Mutating a nanobody against an ASCH domain protein

The starting design is a 115-residue nanobody (VHH) modelled against an ASCH domain-containing protein from a Candidatus Acetothermia bacterium. It sits with its framework and all three CDR loops in contact. Every structure here comes from a model, and every effect on binding is predicted by scoring those structures, not measured.

Target sequence: MYLPMFAESIRRIQRGEKTTTLRSLKYTYAIGEKLTLEGTDLLIEITDRKQITVPDDLTPKIARGEGYESVQEMVEALKARYRGNYVMPQWLYTFTLIKSKTSVTKTAV

Starting nanobody: QVQLQESGGGLVQAGGSLRLSCAVSGITFSILNMYWYRQAPGKQRELVAIITRRGNINYADSAKGRFTISRDNTKNTVYLQMDNLKPEDTAVYYCNARDTSGSYWGQGTQVTVSS

Modelled complex:
């Protein structure tokens, strides 16, 4: 199964900076499910899922897990994505990178 | 300039149907993941349906079994067939497109479902 993701978010995952993804659908991804990041050979495994309220539940820990340096940076990115709006409900998925771009990805076309 | 233009909204009685369209120009359509959102007055915007560039489809719980998202890459258009409409489906419906670097929005189309 493929997981759509912005190119910058994929780079953050590869650098170990992003370990969560915020999604608007409750049941799209199950805990333990393995997903290929769309357009890559990267494989992740979902390890946790929880509903959060945006922006009220945002914390520095959540922002860092999404690959942002601060809650404010995350808020600005969400507002830019949704034309000044927040989208609810939101589900915070935690994942681990199972397959990184090692010798295969660095040398493959 | 990327443009998304929704159409097909209107007034319909409960139990009725509408088909929304979103025509996309100014960007290669086949690489886009396409989304329908809606926003009722005084409410936050919510996701309704997703169709990816690969054709994978997901629905919000409120849409499952009643709404059908589809795309026609030859017409650069995404559709939302809405059946068995309810007053709580009353909202402005927005088309959204995403590629690897950005997100693009339409202006929205009003759907009003009378009881």
């Amino acid at each position: 199964m493929y997981l759509p993701m912005f190119a910058e978010s994929i780079r953050r995952i590869q650098r170990g900076e992003k370990t969560t993804t915020l999604r608007s659908l409750k049941y799209t991804y199950a805990i333990g499910e393995k997903l290929t990041l769309e357009g890559t050979d990267l494989l992740i495994e979902i390890t946790d899922r929880k509903q959060i309220t945006v922006p009220d539940d945002l914390t520095p820990k959540i922002a860092r897990g999404e690959g942002y340096e601060s809650v404010q940076e995350m808020v600005e990115a969400l507002k830019a994505r949704y034309r000044g709006n927040y989208v609810m409900p939101q589900w915070l998925y935690t994942f681990t990178l199972i397959k990184s771009k090692t010798s295969v990805t660095k040398t493959a076309v | 300039q990327v443009q998304l233009q929704e159409s097909g909204g209107g007034l319909v009685q409960a139990g009725g149907s509408l088909r929304l369209s979103c025509a996309v120009s100014g960007i290669t359509f086949s690489i886009l993941n396409m989304y329908w959102y809606r926003q009722a007055p005084g409410k936050q915007r919510e996701l309704v349906a997703i169709i990816t560039r690969r054709g994978n489809i997901n629905y919000a719980d409120s849409a499952k079994g009643r709404f059908t998202i589809s795309r026609d890459n030859t017409k650069n258009t995404v559709y939302l067939q809405m059946d068995n409409l309810k007053p709580e489906d009353t909202a402005v419906y927005y088309c959204n497109a995403r590629d690897t670097s950005g997100s693009y929005w339409g202006q929205g189309t009003q759907v009003t479902v009378s009881s």

Numbering runs sequentially along each chain, without an antibody scheme. The nanobody's N33 in CDR1 hydrogen-bonds to the target's E38, with which R53 and R54 in CDR2 form salt bridges. In CDR3, R98 rests against the target's F6, and T100 pairs backbone to backbone with its A7. The nanobody's L47 and I50 cover the target's L25, while framework residues Y37, Q44, R45, W105 and G106 lie along the target's stretch from R81 to M88.

All mutations are in the nanobody. Each mutant is built on and compared with the baseline, the best design up to that point.

1. What happens with T28S in CDR1, R54K in CDR2, and R98M and S101D in CDR3? The mutant ranks lower, and the baseline stays. T28 and S101 have no steady contacts to lose, but R54 pairs with the target's E38 and R98 packs against its F6. Lysine keeps the charge while giving up arginine's broad, flat tip. The mutant has no reliable pose, so its new contacts are unknown and no single mutation can be blamed.

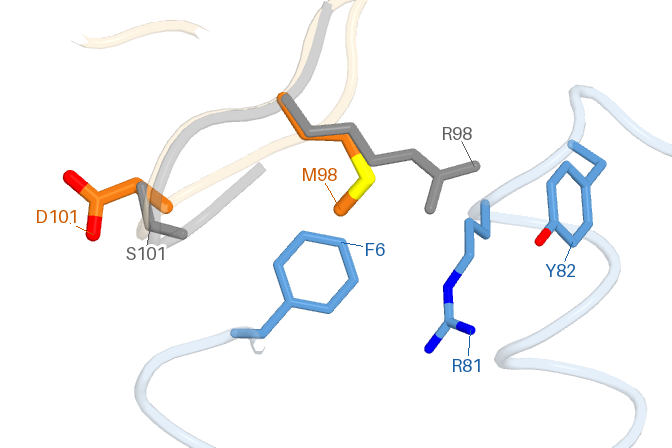
R98M and S101D are overlaid on the earlier pose near the target's F6, R81 and Y82, with old side chains gray, new ones orange and target residues blue. Each close-up shows one of several predicted models, with close polar atoms joined by dashes; the text counts only contacts that most of the models share.

2. How does R53G in CDR2 fare together with D99Y, T100I and G102H in CDR3? It ranks far lower and is dropped. Glycine cannot make R53's salt bridge to the target's E38. The other mutations reshape the loop where D99 and G102 graze the target's F6 and T100 bonds to its A7. Either disturbance could matter, but the model finds no dependable placement to tell them apart.

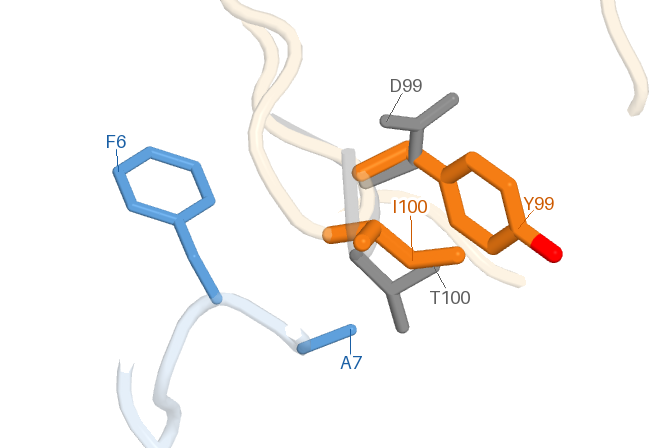
T100I and D99Y are laid onto the earlier pose beside the target's F6 and A7.

3. What does Y59M, at the end of CDR2, do alone? It ranks lower, leaving the baseline in place. Y59 only brushes the target's L25, yet with methionine the pose becomes uncertain. So faint a contact does not explain the result, though the ring may help support the nanobody's own structure.

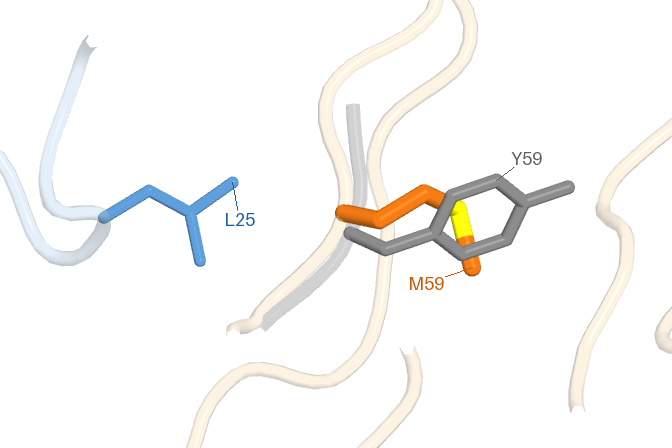
Y59M is shown with the target's L25.

4. Where does CDR3 rewritten with R98N, D99L, S101N and G102E place the design? Lower than the baseline, which is kept. R98's packing on the target's F6 is the firmest contact among these positions, and the shorter asparagine may not reach as far. Replacing G102 also limits the shapes the loop can take. These remain guesses, because the mutant cannot be placed with confidence.

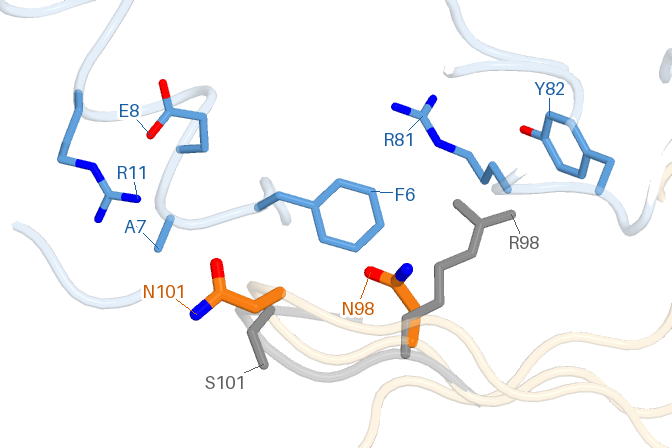
R98N and S101N are superimposed on the earlier pose with the target's F6, A7, E8, R11, R81 and Y82.

5. What comes of pairing R54K and N58R in CDR2 with R98M and T100E in CDR3? The mutant ranks far lower and is not kept. It alters the salt bridge from R54 to the target's E38, N58's light touch on L25, R98's packing on F6 and the residue that bonds to A7. Glutamate at 100 could be unwelcome near the acidic E38, but no trustworthy pose is available to check this.

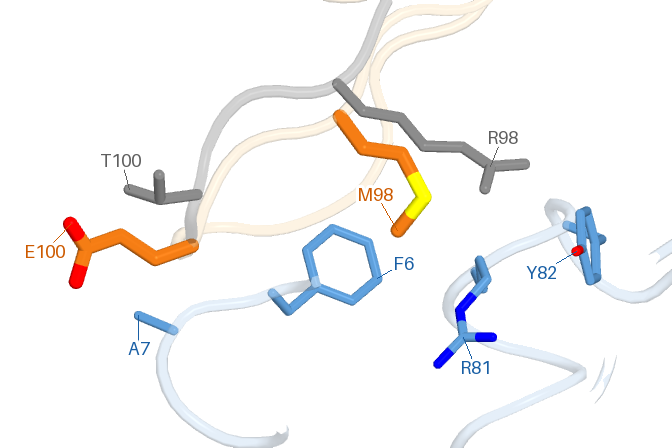
T100E and R98M are laid onto the earlier pose near the target's F6, A7, R81 and Y82.

6. How does the design respond to R53N in CDR2 with T100D, S101H and G102V in CDR3? It ranks far lower, so the starting design is still the baseline. Neutral asparagine cannot replace R53's salt bridge to the target's E38. Meanwhile, an acid and bulkier side chains enter the loop that meets the target's F6 and A7. The placement is again unresolved, and the effects cannot be separated.

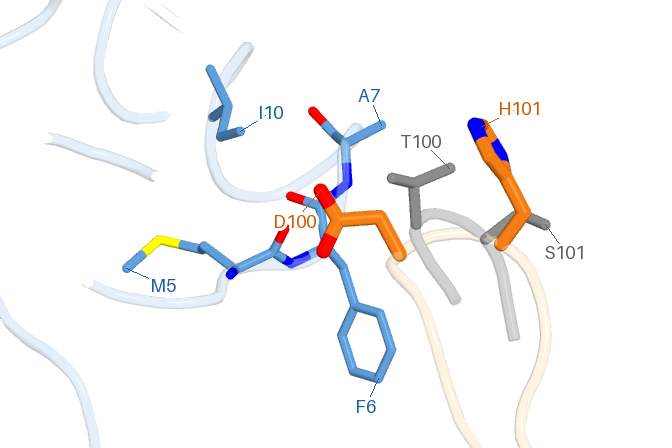
T100D and S101H are overlaid on the earlier pose with the target's M5, F6, A7 and I10.

7. What is the effect of T52I in CDR2? This mutant ranks higher and becomes the baseline. Threonine only skims the target's P4, and isoleucine lightly touches both P4 and E38. Elsewhere, the nanobody's W105 gains a backbone hydrogen bond to the target's R83. A nonpolar side chain plausibly suits the proline ring better than a hydroxyl does, although the direct contact remains slight.

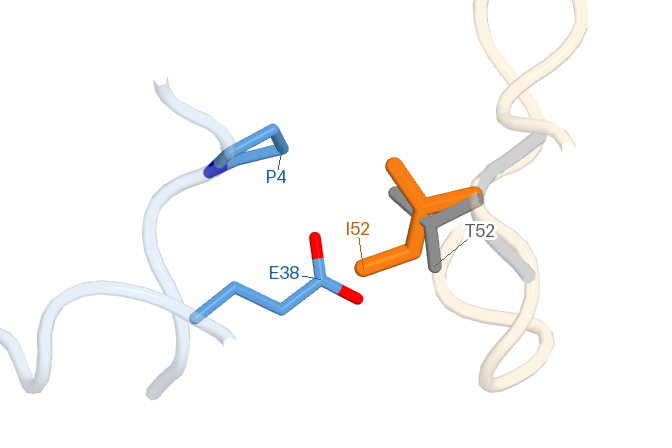
T52I is shown beside the target's P4 and E38.

8. With I52 in place, how does N58W in CDR2 fare? It ranks lower and is set aside. N58 just reaches the target's L25, whereas tryptophan packs against the target's V87, M88 and P89, with the nanobody in a different pose. The large ring finds a nonpolar patch, but the new arrangement apparently gives up more than that patch offers.

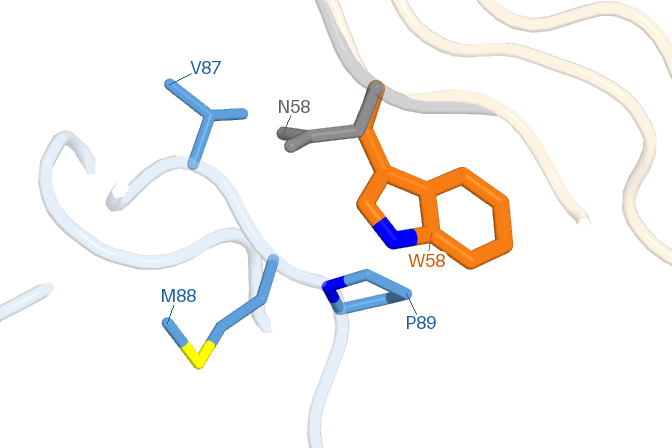
N58W is shown with the target's V87, M88 and P89, the old nanobody laid onto the new pose.

9. What does N33M in CDR1 do? The design ranks far lower, and N33 stays. Asparagine hydrogen-bonds to the target's E38, but methionine has no side-chain donor for that carboxylate, and the mutant lacks a convincing pose. Since this is a lone mutation, it suggests that position 33 needs a polar group able to partner the acid.

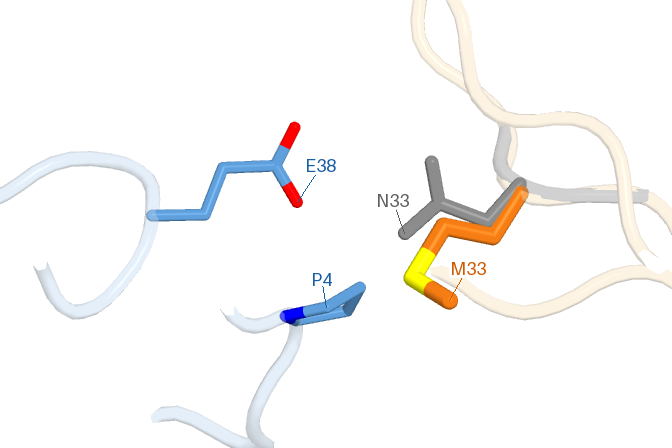
N33M is superimposed on the earlier pose near the target's P4 and E38.

10. How does I50S in CDR2 compare with the baseline? It ranks lower and is discarded. Isoleucine packs against the target's L25, which the small, polar serine hardly reaches. The nanobody also loses R98's packing on the target's F6 and W105's backbone bond to its R83. A nonpolar side chain at 50 may therefore help seat the wider interface.

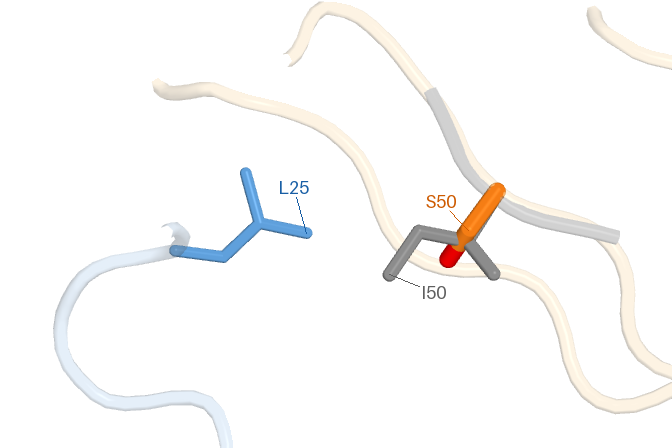
I50S is shown next to the target's L25.

11. What follows from R54V in CDR2? The ranking is about the same, and the baseline keeps R54. In this baseline the arginine packs on the target's Y2, while valine makes only glancing contact with Y2 and E38. Despite the salt bridge in the starting design, a positive charge at 54 appears dispensable here.

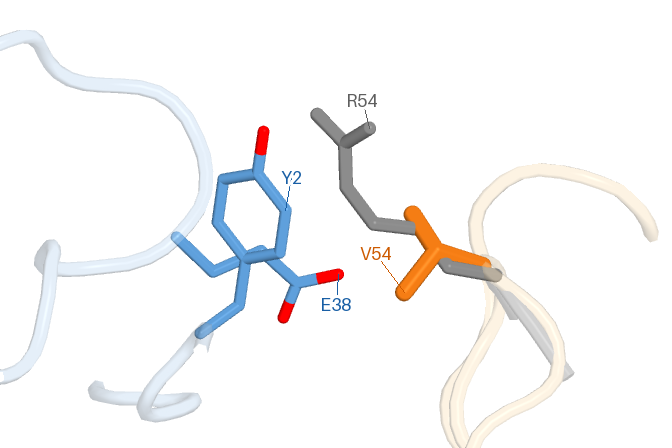
R54V is shown with the target's Y2 and E38.

12. What happens when I52T, R54G and N56R in CDR2 join T100I in CDR3? The mutant ranks far lower and goes no further. It undoes the helpful isoleucine near the target's P4 and removes the side chain lying on Y2. It also adds a charge at 56, which had no steady contact, and changes the residue bonded to the target's A7. The reversal probably contributes, but without a settled pose its share is unknown.

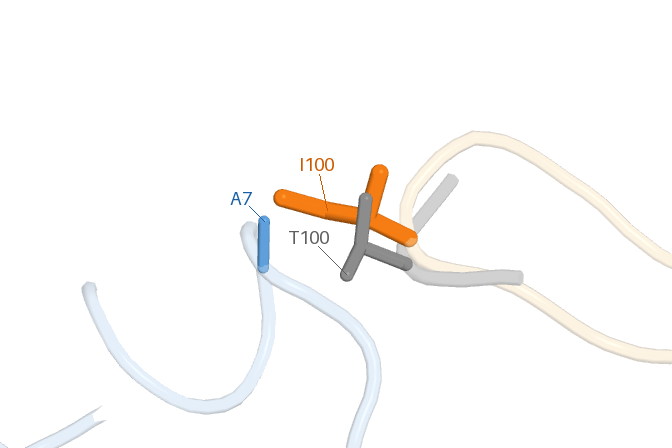
T100I is laid onto the earlier pose beside the target's A7.

13. How does S101P in CDR3 turn out? It ranks lower, so serine is retained. S101 grazes the target's F6, while proline keeps no steady contact. In the framework, Q39 gains a hydrogen bond to the target's N85 and R45 a backbone bond to its Y86, but W105 loses its backbone bond to R83. Proline's rigid backbone may shift the loop, and the new bonds evidently do not compensate.

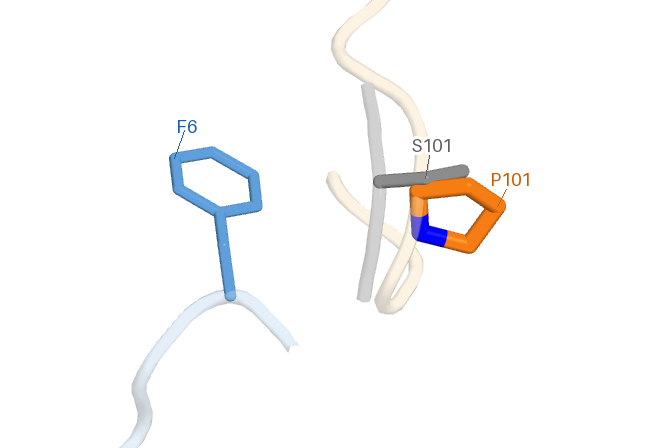
S101P is shown near the target's F6.

14. What does N33H in CDR1 bring? It ranks higher and is carried forward alongside I52. Asparagine's hydrogen bond to the target's E38 gives way to histidine packing on both P4 and E38, and the nanobody's R54 gains packing on E38 too. Histidine offers a flat ring while remaining polar, which may explain why it suits a site shared by a proline and an acid when methionine does not.

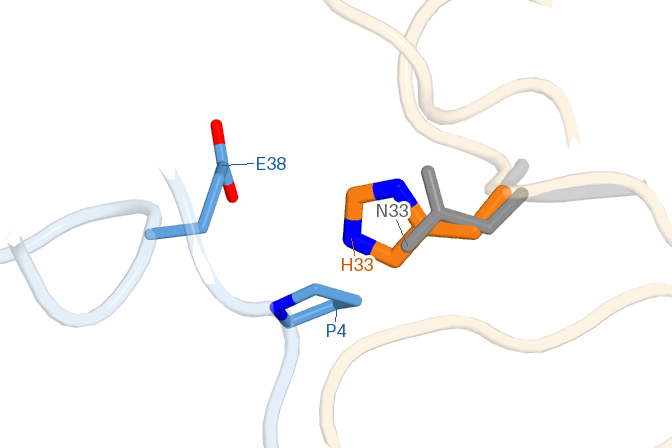
N33H is shown with the target's P4 and E38.

15. On the baseline with H33 and I52, what does S101F in CDR3 do? It ranks lower and is not adopted. Serine brushes the target's F6, and the much larger phenylalanine still only skims F6 and A7. The nanobody's S103 also loses its hydrogen bond to the backbone of the target's R81. The ring seems to disturb the loop without finding a surface to rest on.

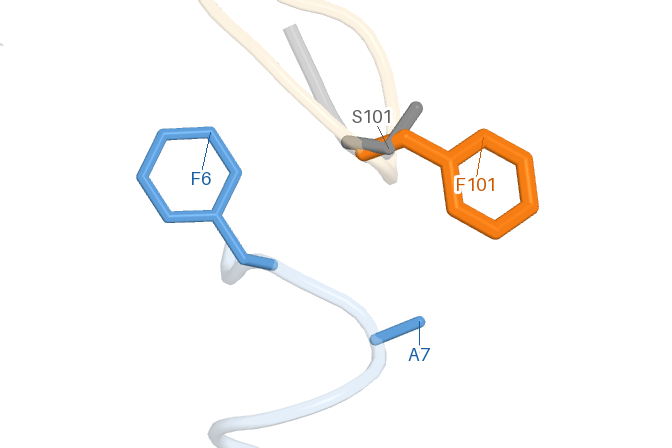
S101F is shown beside the target's F6 and A7.

16. And S103G, further along CDR3? The mutant ranks about level with the baseline, which is unchanged. Glycine gives up serine's hydrogen bond to the backbone of the target's R81 and has no steady contact, while the nanobody's Q39 gains a bond to the target's N85. Either the exchange is even or the serine's bond contributes little.

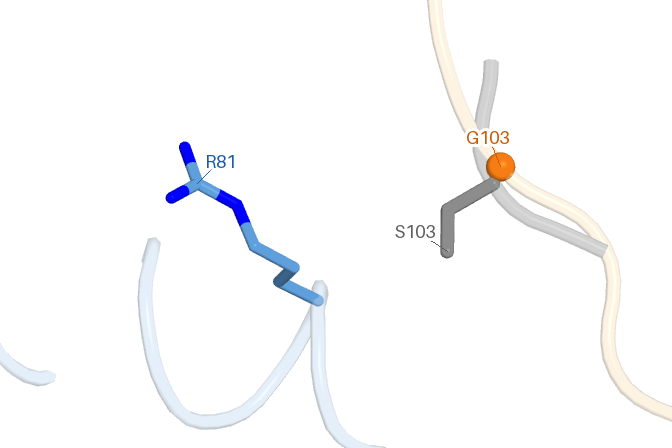
S103G is shown with the target's R81.

17. What results from I50V and R54F in CDR2 combined with T100Q and S103G in CDR3? This mutant ranks higher and becomes the baseline. Q100 keeps the backbone bond to the target's A7, adds hydrogen bonds to the backbone of M5 and E38, and packs on E38. F54 lies against the target's Y2 and E38 as arginine did, without the salt bridge. V50 only grazes the target's L25, where isoleucine packed on L25 and Y27, and G103 again gives up the bond to R81. Elsewhere, H33 gains a hydrogen bond to the target's E38, Q39 one to N85 and R45 a backbone bond to Y86, while R53 stops packing on E38. Glutamine's long, neutral amide is a plausible source of the gain, but no mutant isolates it.

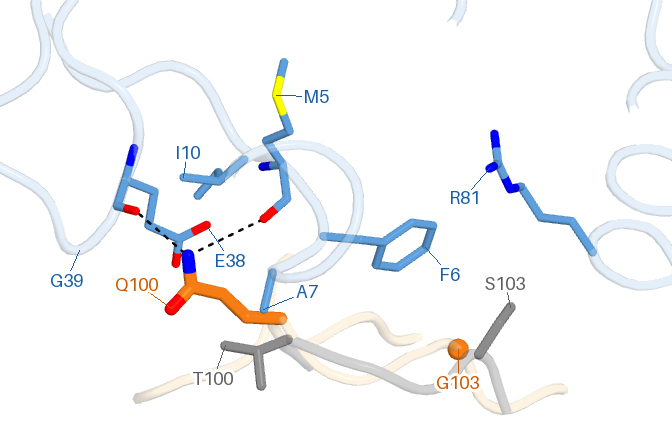
T100Q and S103G are shown with the target's M5, F6, A7, I10, E38, G39 and R81.

That mutant is the best design overall, carrying N33H, I50V, T52I, R54F, T100Q and S103G. It ranks far higher than the start, and its interface is predicted with confidence.

Final nanobody: QVQLQESGGGLVQAGGSLRLSCAVSGITFSILHMYWYRQAPGKQRELVAVIIRFGNINYADSAKGRFTISRDNTKNTVYLQMDNLKPEDTAVYYCNARDQSGGYWGQGTQVTVSS

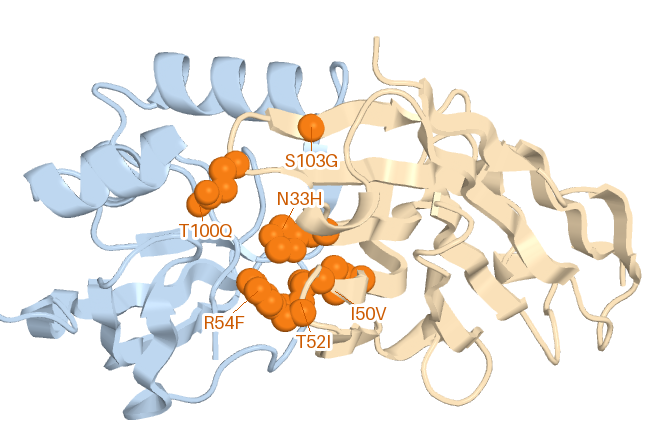
The whole final complex is shown with the target pale blue, the nanobody pale orange and the side chains that differ from the start as orange spheres.

For this target, the predictions favor close packing and polar partners around its Y2, P4 and E38. On the nanobody, that means histidine at 33, which packs and hydrogen-bonds, and nonpolar isoleucine at 52. Position 54 seems not to need a charge and accepts an aromatic ring. In CDR3, the best design uses R98 against the target's F6 and Q100 to bond with its backbone, although glutamine is supported only in combination. Position 50 appears to prefer a nonpolar side chain beside the target's L25.

The framework carries the rest of the modelled interface. L47 covers the target's S24 and L25, while Y37, Q39, Q44, R45, W105 and G106 hold its R81 to M88 stretch through aromatic and aliphatic packing and hydrogen bonds, many involving backbone. R45 does so despite lying near the like-charged R83 of the target.

The predictions disfavor methionine at 33 or 59, serine at 50, tryptophan at 58, and proline or phenylalanine at 101. Combinations that replace R53, R98 or G102, or put isoleucine or an acid at 100, also rank lower, though none of those mutations is tested alone.